Researcher: The target is the Ner winged helix-turn-helix DNA-binding domain-containing protein.

Target sequence: MSEQDQDWSPSRVVGEIKIRGGNLRALSRSSGLQADTLRNALYRHCPKYERIIAEYLQVSVETIWPSRYSIQAK

Starting nanobody, numbered sequentially along the chain: EVQLVESGGGLVQAGGSLRLSCAASGFTIIYFRIGWYRQAPGKQRVVVASIGGGGIIDYPDSVKGRFTISRDNAKNTVYLQMNSLKPEDTAVYYCAKINPLDREVDHWGQGTQVTVSS

Co-folded model of the target and the binder:
């Protein structure tokens, strides 16, 4: 019933990256992307970029963005 | 320049243990998946452990409970603790940098020989 609003906010994603010692721009560059490219995944569905962020965070993409990946009975 | 330098291989009796090290330079390991692979004579290179940027660890069934991957982020180094070694673990062991975008290995270390005698 209330699962639609459990996507992590952009600020939570950024904060979780920093807790693990990195930052989003450095993660983007380390992945061979321009520094601001991974940021797009915070605001829209970008499966490749979402996997990079999820791999870094040790959290599944379905946990970070349940609305983008969840199978819902509607 | 990206470099991965493995060390710690050698000859060990069955049931014994070894600890391998992979010192990385030219990149920061926390942003990549780092894997240990092995290649026995006449066989293809296969993964035996990997650790993701955030620390998610994966092992195939053949080594679960015997091998442990870990890392020291301050030293930019990844380790493989191998316990209860068997002769079938005999192989060259490689450290690999895995690109998270395409999940392919983009750099290999030179490898370190592990030989397990019966």
């Amino acid at each position: 019933m209330s699962e639609q609003d459990q996507d992590w906010s952009p600020s939570r994603v950024v904060g979780e990256i920093k807790i693990r010692g990195g930052n989003l721009r450095a993660l983007s560059r380390s992945s061979g992307l321009q520094a601001d490219t991974l940021r797009n995944a915070l605001y829209r569905h970008c499966p490749k970029y979402e996997r990079i962020i999820a791999e870094y965070l040790q959290v599944s993409v379905e946990t970070i963005w349940p609305s983008r990946y969840s199978i819902q009975a509607k | 320049e990206v470099q991965l330098v493995e060390s710690g291989g050698g000859l060990v009796q069955a049931g014994g243990s070894l600890r391998l090290s992979c010192a990385a330079s030219g990149f920061t390991i926390i942003y990549f998946r780092i894997g240990w692979y092995r290649q026995a004579p006449g066989k293809q290179r296969v993964v035996v452990a990997s650790i993701g940027g955030g620390g998610i660890i994966d092992y195939p069934d053949s080594v679960k409970g015997r091998f442990t991957i870990s890392r020291d982020n301050a030293k930019n180094t990844v380790y493989l603790q191998m316990n209860s070694l068997k002769p079938e673990d005999t192989a060259v062991y490689y450290c690999a940098k895995i690109n998270p975008l395409d999940r392919e290995v983009d750099h290999w270390g030179q490898g370190t020989q592990v030989t397990v005698s019966s």

Modeller: All structures and outcomes here are computed predictions rather than measurements, and real binding may differ.

Researcher: Does I56T/N99D hurt the nanobody's binding?

Modeller: Yes, it is predicted to hurt binding. In the starting design, binder I56 in CDR2 rests against target Q58, while binder N99 in CDR3 has no consistent partner. The variant cannot be placed reliably, so the contacts don't show whether the smaller threonine or the new negative charge is responsible.

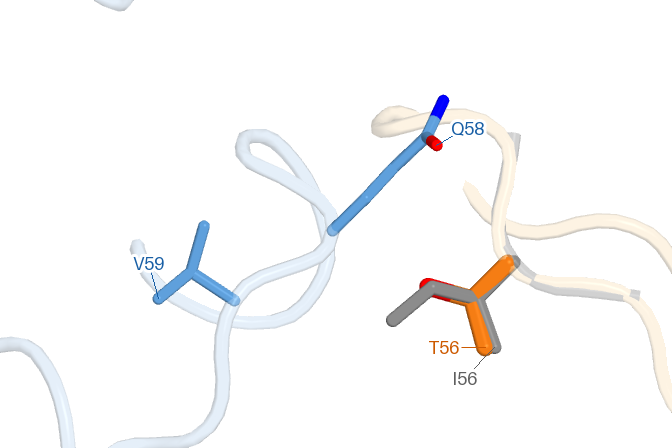
I56T overlaid on the earlier pose near target Q58 and V59, with the old side chain gray, the new one orange and target residues blue. In every panel, a dashed line is a polar contact in that particular model; the text goes by what most predictions agree on, which may be fewer bonds.

Researcher: Tell me if F32L/R33D compromises binding.

Modeller: Yes, predicted binding is compromised. In CDR1, F32 lies against target S30 and R33 forms a salt bridge with target E55. No dependable pose emerges for the variant. Aspartate would put a negative charge opposite that glutamate, a plausible penalty, though the lost aromatic ring may also matter.

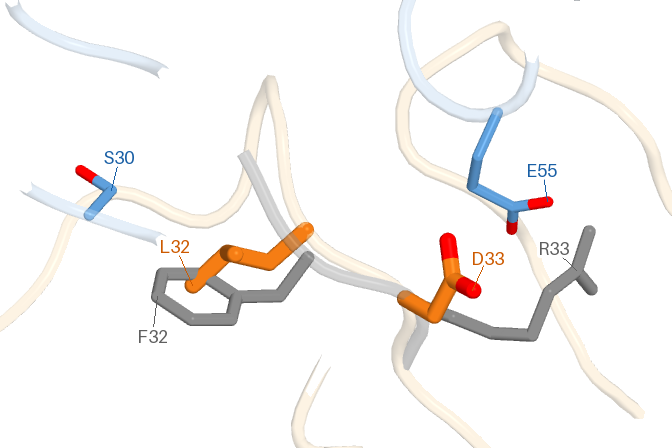
F32L/R33D overlaid on the earlier pose, with target S30 and E55.

Researcher: Compared with the starting design, does the G54T variant have improved binding?

Modeller: No, modelled binding declines. G54 in CDR2 uses its backbone to hydrogen-bond with target Q58 and the backbone of target Y56. With threonine, the binding mode becomes uncertain. Such a close approach probably suits glycine, which is flexible and has no side chain to accommodate.

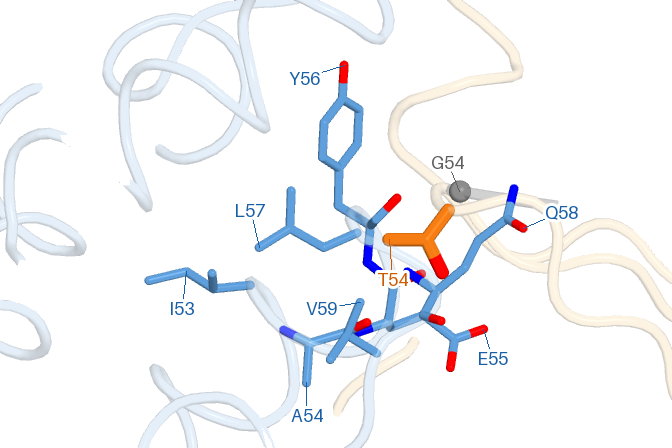
G54T overlaid on the earlier pose, beside target residues I53 to V59.

Researcher: How would you characterise the impact of G52A/I56T on the bound state?

Modeller: The bound state is predicted to be greatly stabilised. In CDR2, G52 has no regular contact, whereas A52 reaches target Q58, and T56 keeps the contact that isoleucine makes there. The added methyl group may fill space beside the glutamine, but neither mutation is tested alone. This variant becomes the working design.

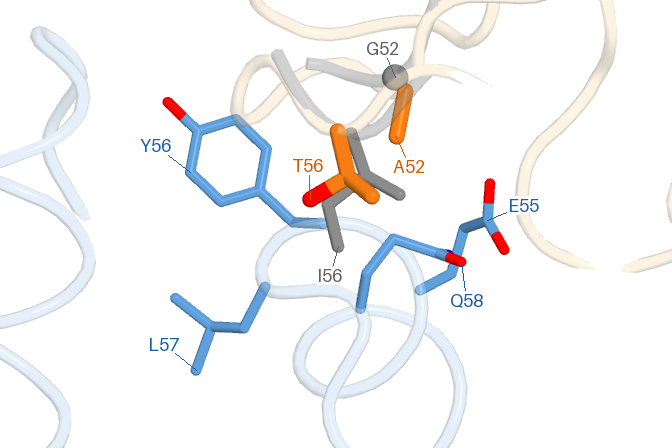
G52A/I56T with target E55, Y56, L57 and Q58, the old binder overlaid on the new pose.

Researcher: Evaluate the effect of I30V/R33K on affinity for the target.

Modeller: Predicted affinity decreases sharply. In the working design's CDR1, I30 only grazes target G21, G22 and Y56, while R33 makes both a salt bridge to target E55 and a hydrogen bond to target Q58. The variant has no trustworthy placement. Lysine keeps the charge but may not span both partners as arginine's broad guanidinium group does, although the valine could share the blame.

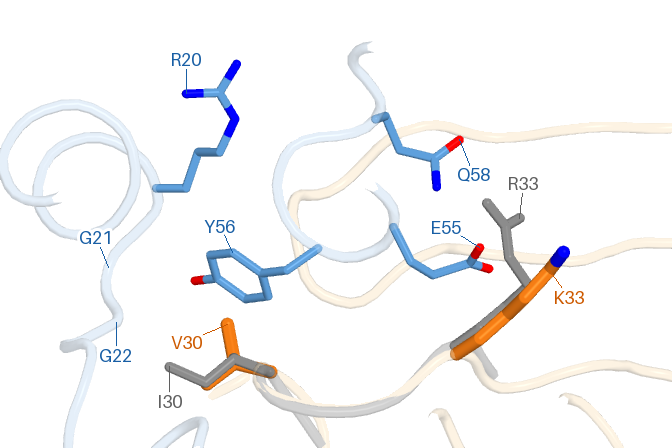
I30V/R33K with target G21, G22, E55, Y56 and Q58.

Researcher: Does F32L alone make the nanobody bind better?

Modeller: No, it is expected to bind worse. Leucine still meets target S30, but contacts beyond this CDR1 site shift. Binder R33 and A52 lose target Q58, and binder G54 trades its backbone bond with target Y56 for one with Q58. New contacts from binder A52 to target E55 and binder P100 to target S31 apparently don't compensate. The phenylalanine ring may help set how the loops sit.

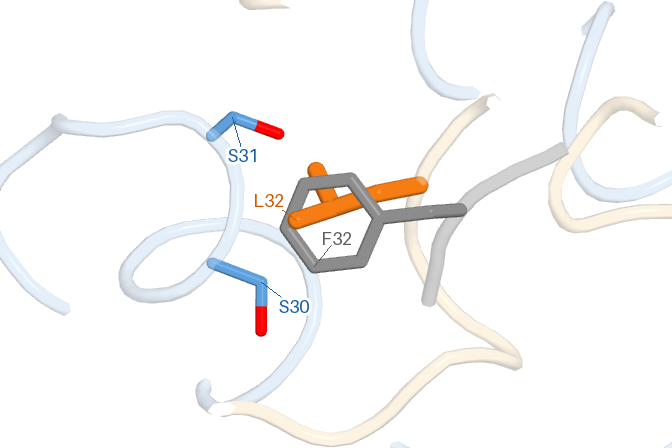
F32L beside target S30 and S31.

Researcher: Does Y31W/R103V hurt binding?

Modeller: Yes, it hurts computed binding. In CDR1, tryptophan covers the same patch as Y31, namely target G22, A26, L27, S30 and Y56, but loses the hydrogen bond to the backbone of target N23. In CDR3, valine gives up R103's packing and salt bridge with target E55, although binder P100 now meets that glutamate. Either loss could account for the decline.

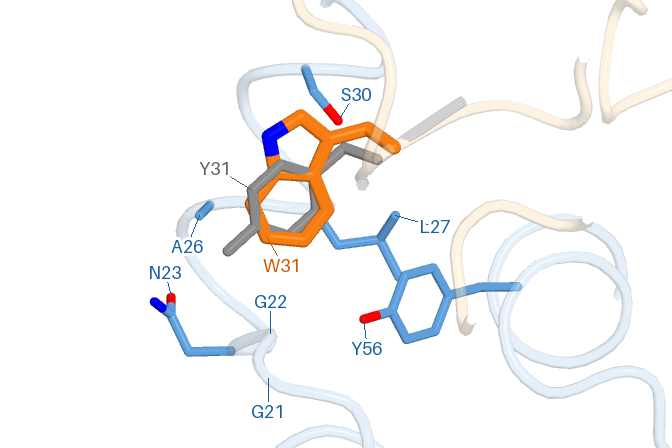
Y31W among target G22, N23, A26, L27, S30 and Y56.

Researcher: Tell me if R33H/G53M compromises binding.

Modeller: Yes, predicted binding is severely compromised. Histidine hydrogen-bonds to target E55 but lacks R33's salt bridge and its bond to target Q58. In CDR2, G53 just brushes target Y56, whereas methionine reaches target L27, I52, E55 and Y56. Binder T56 gains a hydrogen bond to target Q58, and the backbones of binder P100 and L101 bond to target R51.

However, binder A52 and T56 stop nestling against target Q58, and binder G54 loses its backbone bond to target Y56. The new contacts seem a poor exchange for the original charge pairing and close CDR2 fit.

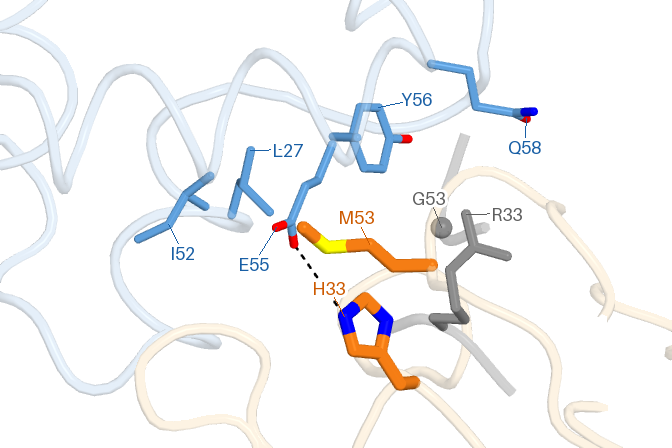
R33H/G53M with target L27, I52, E55, Y56 and Q58.

Researcher: Against the working design, does the Y31H/A52N variant have improved binding?

Modeller: No, modelled binding declines steeply. Binder Y31 normally spreads over the patch around target A26 and L27, and binder A52 sits against target Q58. The variant's contacts are too uncertain to describe. Histidine may be too small and polar for that patch, or asparagine too large for alanine's space.

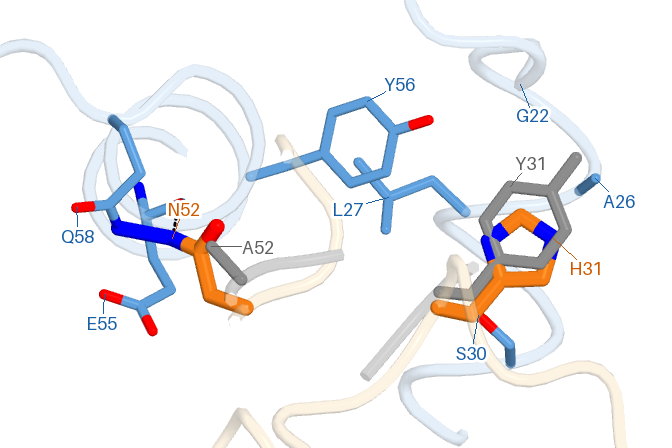
Y31H/A52N with target A26, L27, S30, Y56 and Q58.

Researcher: How would you characterise the impact of Y31V/G53T on the bound state?

Modeller: The predicted bound state is strongly destabilised, with no clear arrangement of the two proteins. Valine has neither tyrosine's reach nor a hydroxyl to offer the backbone of target N23. Threonine adds a branched side chain where binder G53 skims target Y56. Both could plausibly spoil the fit.

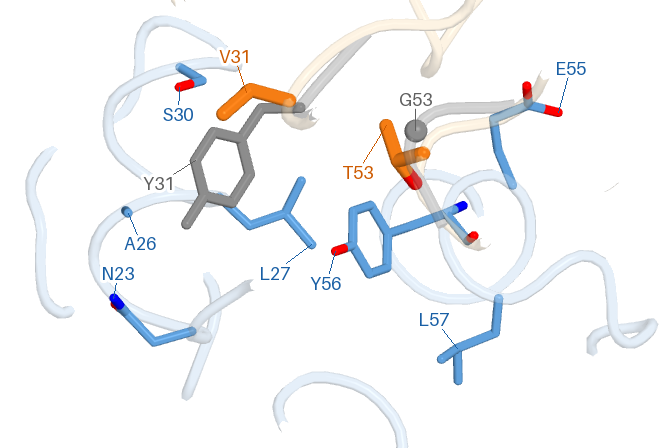
Y31V/G53T overlaid on the earlier pose, with target N23, A26, L27, S30 and Y56.

Researcher: Evaluate the effect of G53R/D58F on affinity.

Modeller: Computed affinity decreases greatly. Both sites are in CDR2, where G53 lies at the edge of target Y56 and D58 has no lasting target contact. The variant cannot be positioned with confidence. Arginine may be too bulky for the glycine site, but its effect can't be separated from phenylalanine's.

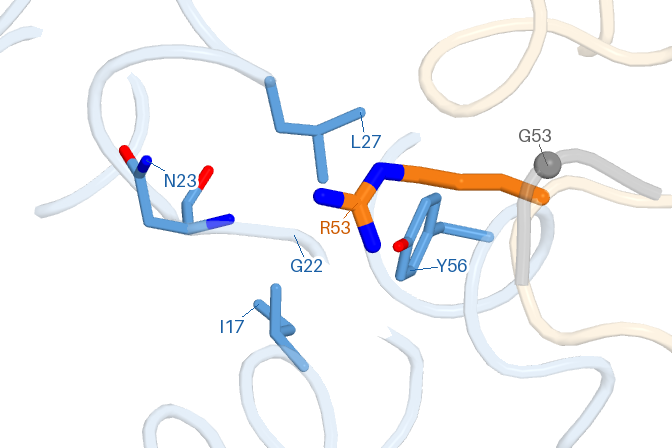
G53R overlaid on the earlier pose, with target I17, G22, N23, L27 and Y56.

Researcher: Does G53R/P100N make the nanobody bind better?

Modeller: No, it is predicted to bind far worse, again without a reliable pose. P100 in CDR3 makes only glancing contact with target S31 and E55, though its ring may stiffen the loop. Two poor variants sharing G53R suggest crowding near target Y56, but each carries a second mutation.

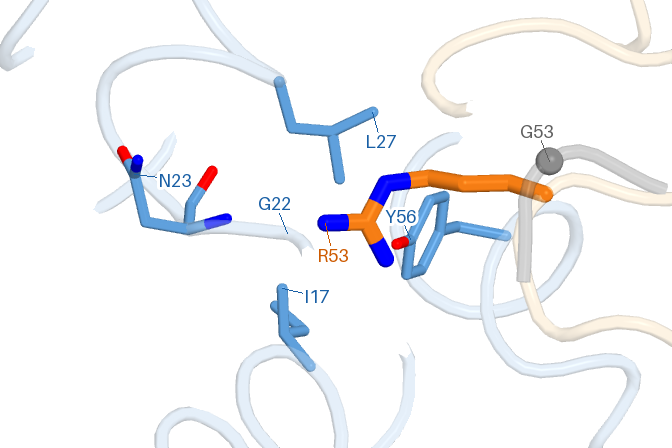
G53R set on the earlier pose, near target I17, G22, N23, L27 and Y56.

Researcher: Does G54I/T56N hurt binding?

Modeller: Yes, it hurts predicted binding badly. Binder G54 pairs backbone to backbone with target Y56, and binder T56 leans on target Q58. Where the variant would sit is unclear. As with G54T, a branched side chain probably obstructs the close backbone approach, and asparagine may add a cost of its own.

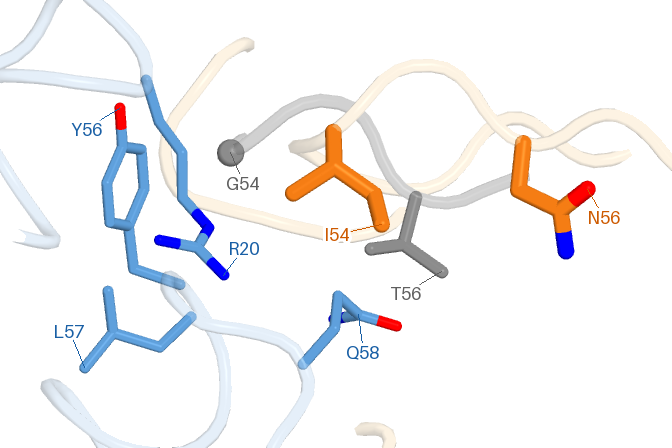
G54I/T56N with target R20, Y56, L57 and Q58.

Researcher: Tell me if A52K/R103K compromises binding.

Modeller: Yes, modelled binding is heavily compromised, and no convincing complex emerges. Lysine is much longer than binder A52, which fits against target Q58, so crowding is a reasonable guess. At binder position 103 it preserves the charge, but may not reproduce arginine's contact with target E55.

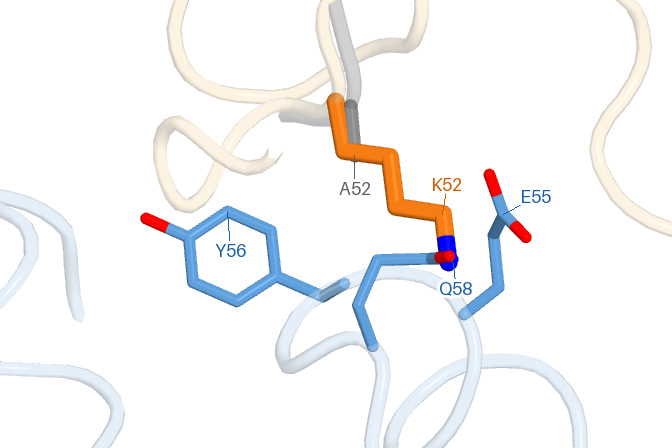
A52K overlaid on the earlier pose, with target E55, Y56 and Q58.

Researcher: Compared with the working design, does the T28E variant have improved binding?

Modeller: No, predicted binding declines. Neither threonine nor glutamate at this CDR1 position holds a contact with the target. Elsewhere, binder L101 gains one with target S31, so the contacts don't explain the result.

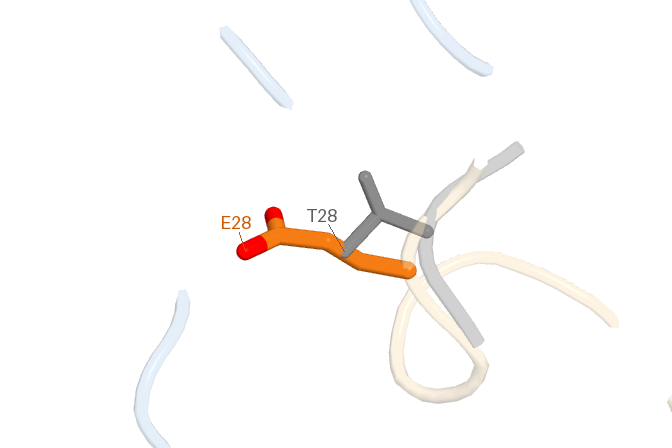
T28E, with no target residue close enough to be drawn.

Researcher: How would you characterise the impact of D58K/R103L on the bound state?

Modeller: The modelled bound state is stabilised. In CDR2, lysine hydrogen-bonds to target Q58, where the shorter aspartate has no regular partner. In CDR3, leucine gives up the salt bridge with target E55 but still lies against that residue, perhaps along its nonpolar stem. That salt bridge therefore seems dispensable here, though the gain can't be assigned to either mutation. Both join the working design.

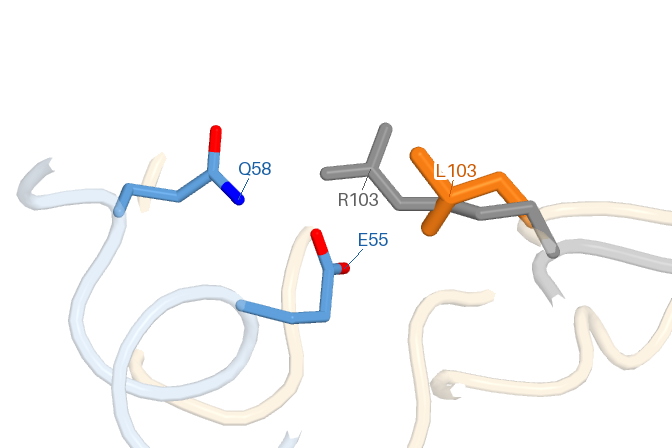
R103L with target E55 and Q58.

Researcher: Evaluate the effect of Y31V/G53Y on affinity.

Modeller: Expected affinity decreases sharply, and the variant's placement is unresolved. It removes the binder ring that covers target A26 and L27, and adds one at binder position 53, beside target Y56. A tyrosine in CDR2 apparently cannot stand in for the one in CDR1, and may itself lack room.

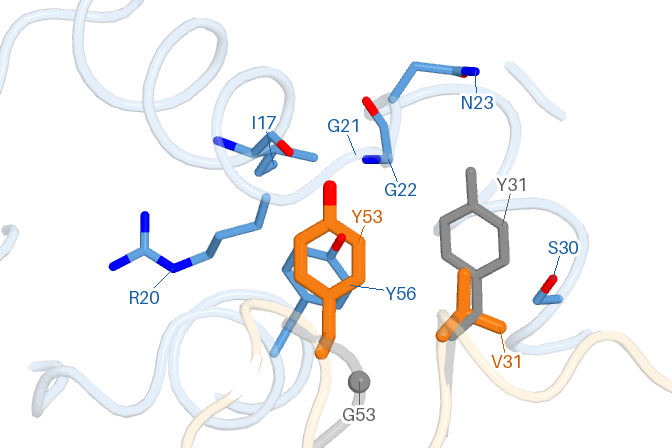
Y31V/G53Y overlaid on the earlier pose, with target G22, N23, S30 and Y56.

Researcher: Does I57P make the nanobody bind better?

Modeller: Yes, predicted binding goes up, and I57P enters the working design. Neither residue at this CDR2 position has a consistent target contact, and binder K58 even loses its hydrogen bond to target Q58. The contacts don't account for the gain. Proline restricts the backbone and may favour a loop shape suited to binding.

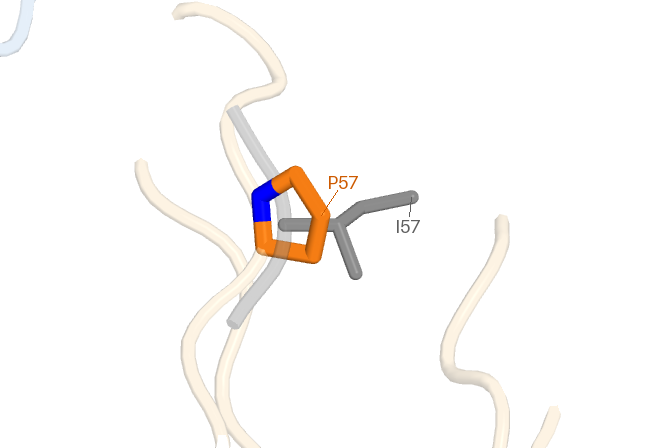
I57P, with no target residue near enough to be shown.

Researcher: Does L101V hurt binding?

Modeller: No, predicted binding is essentially unchanged. L101 in CDR3 rests on target K48 and I52, while the shorter valine only skims those two and target S31. Close packing here seems to contribute little. The working design keeps leucine.

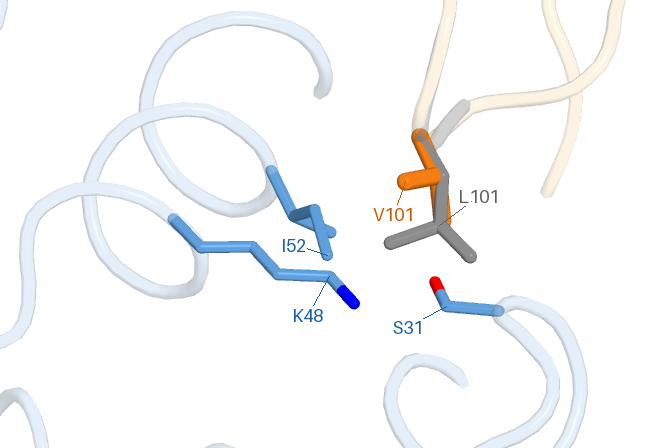
L101V with target S31, K48 and I52.

Researcher: Which design is best overall?

Modeller: The one carrying G52A/I56T/I57P/D58K/R103L. It is predicted to bind far better than the starting nanobody, and its interface is modelled with confidence.

Final sequence: EVQLVESGGGLVQAGGSLRLSCAASGFTIIYFRIGWYRQAPGKQRVVVASIAGGGTPKYPDSVKGRFTISRDNAKNTVYLQMNSLKPEDTAVYYCAKINPLDLEVDHWGQGTQVTVSS

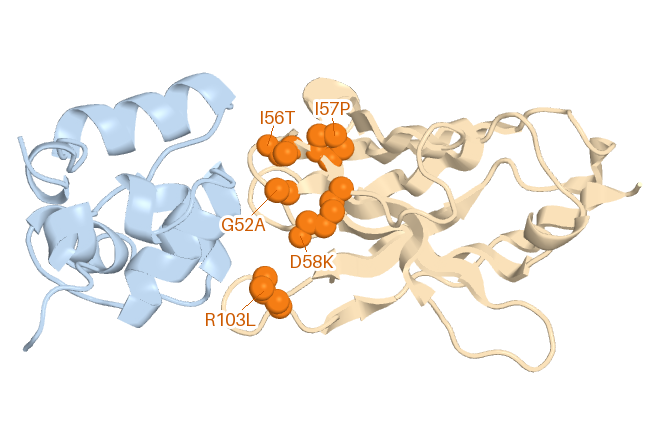
The whole final complex, with the target pale blue, the binder pale orange and side chains that differ from the start as orange spheres.

Researcher: What does this target want from a binder?

Modeller: In CDR1, the predictions favour two aromatic residues followed by arginine. Binder Y31 covers target G22 and the helical residues A26, L27 and S30 while hydrogen-bonding to the backbone of target N23. Binder F32 meets target S30, and binder R33 links target E55 and Q58. Only the preference for phenylalanine over leucine is isolated, but every variant replacing Y31 or R33 fares worse.

In CDR2, they favour small residues close to the target: A52 and T56 against target Q58, glycine at 53, and glycine at 54 for the backbone bond to target Y56. Proline at binder position 57 helps, apparently indirectly. Lysine at binder position 58 is favoured together with L103, although its hydrogen bond does not persist.

CDR3 looks more tolerant. Its P100 meets target S31, leucine or valine serves at 101 near target K48 and I52, and L103 lies against target E55 without needing a charge.

The predictions argue against replacing the binder's glycines at 53 and 54, going larger than alanine at 52, disturbing Y31, F32 or R33, or placing glutamate at 28. They favour preserving the close CDR2 fit over adding contacts with bulkier side chains.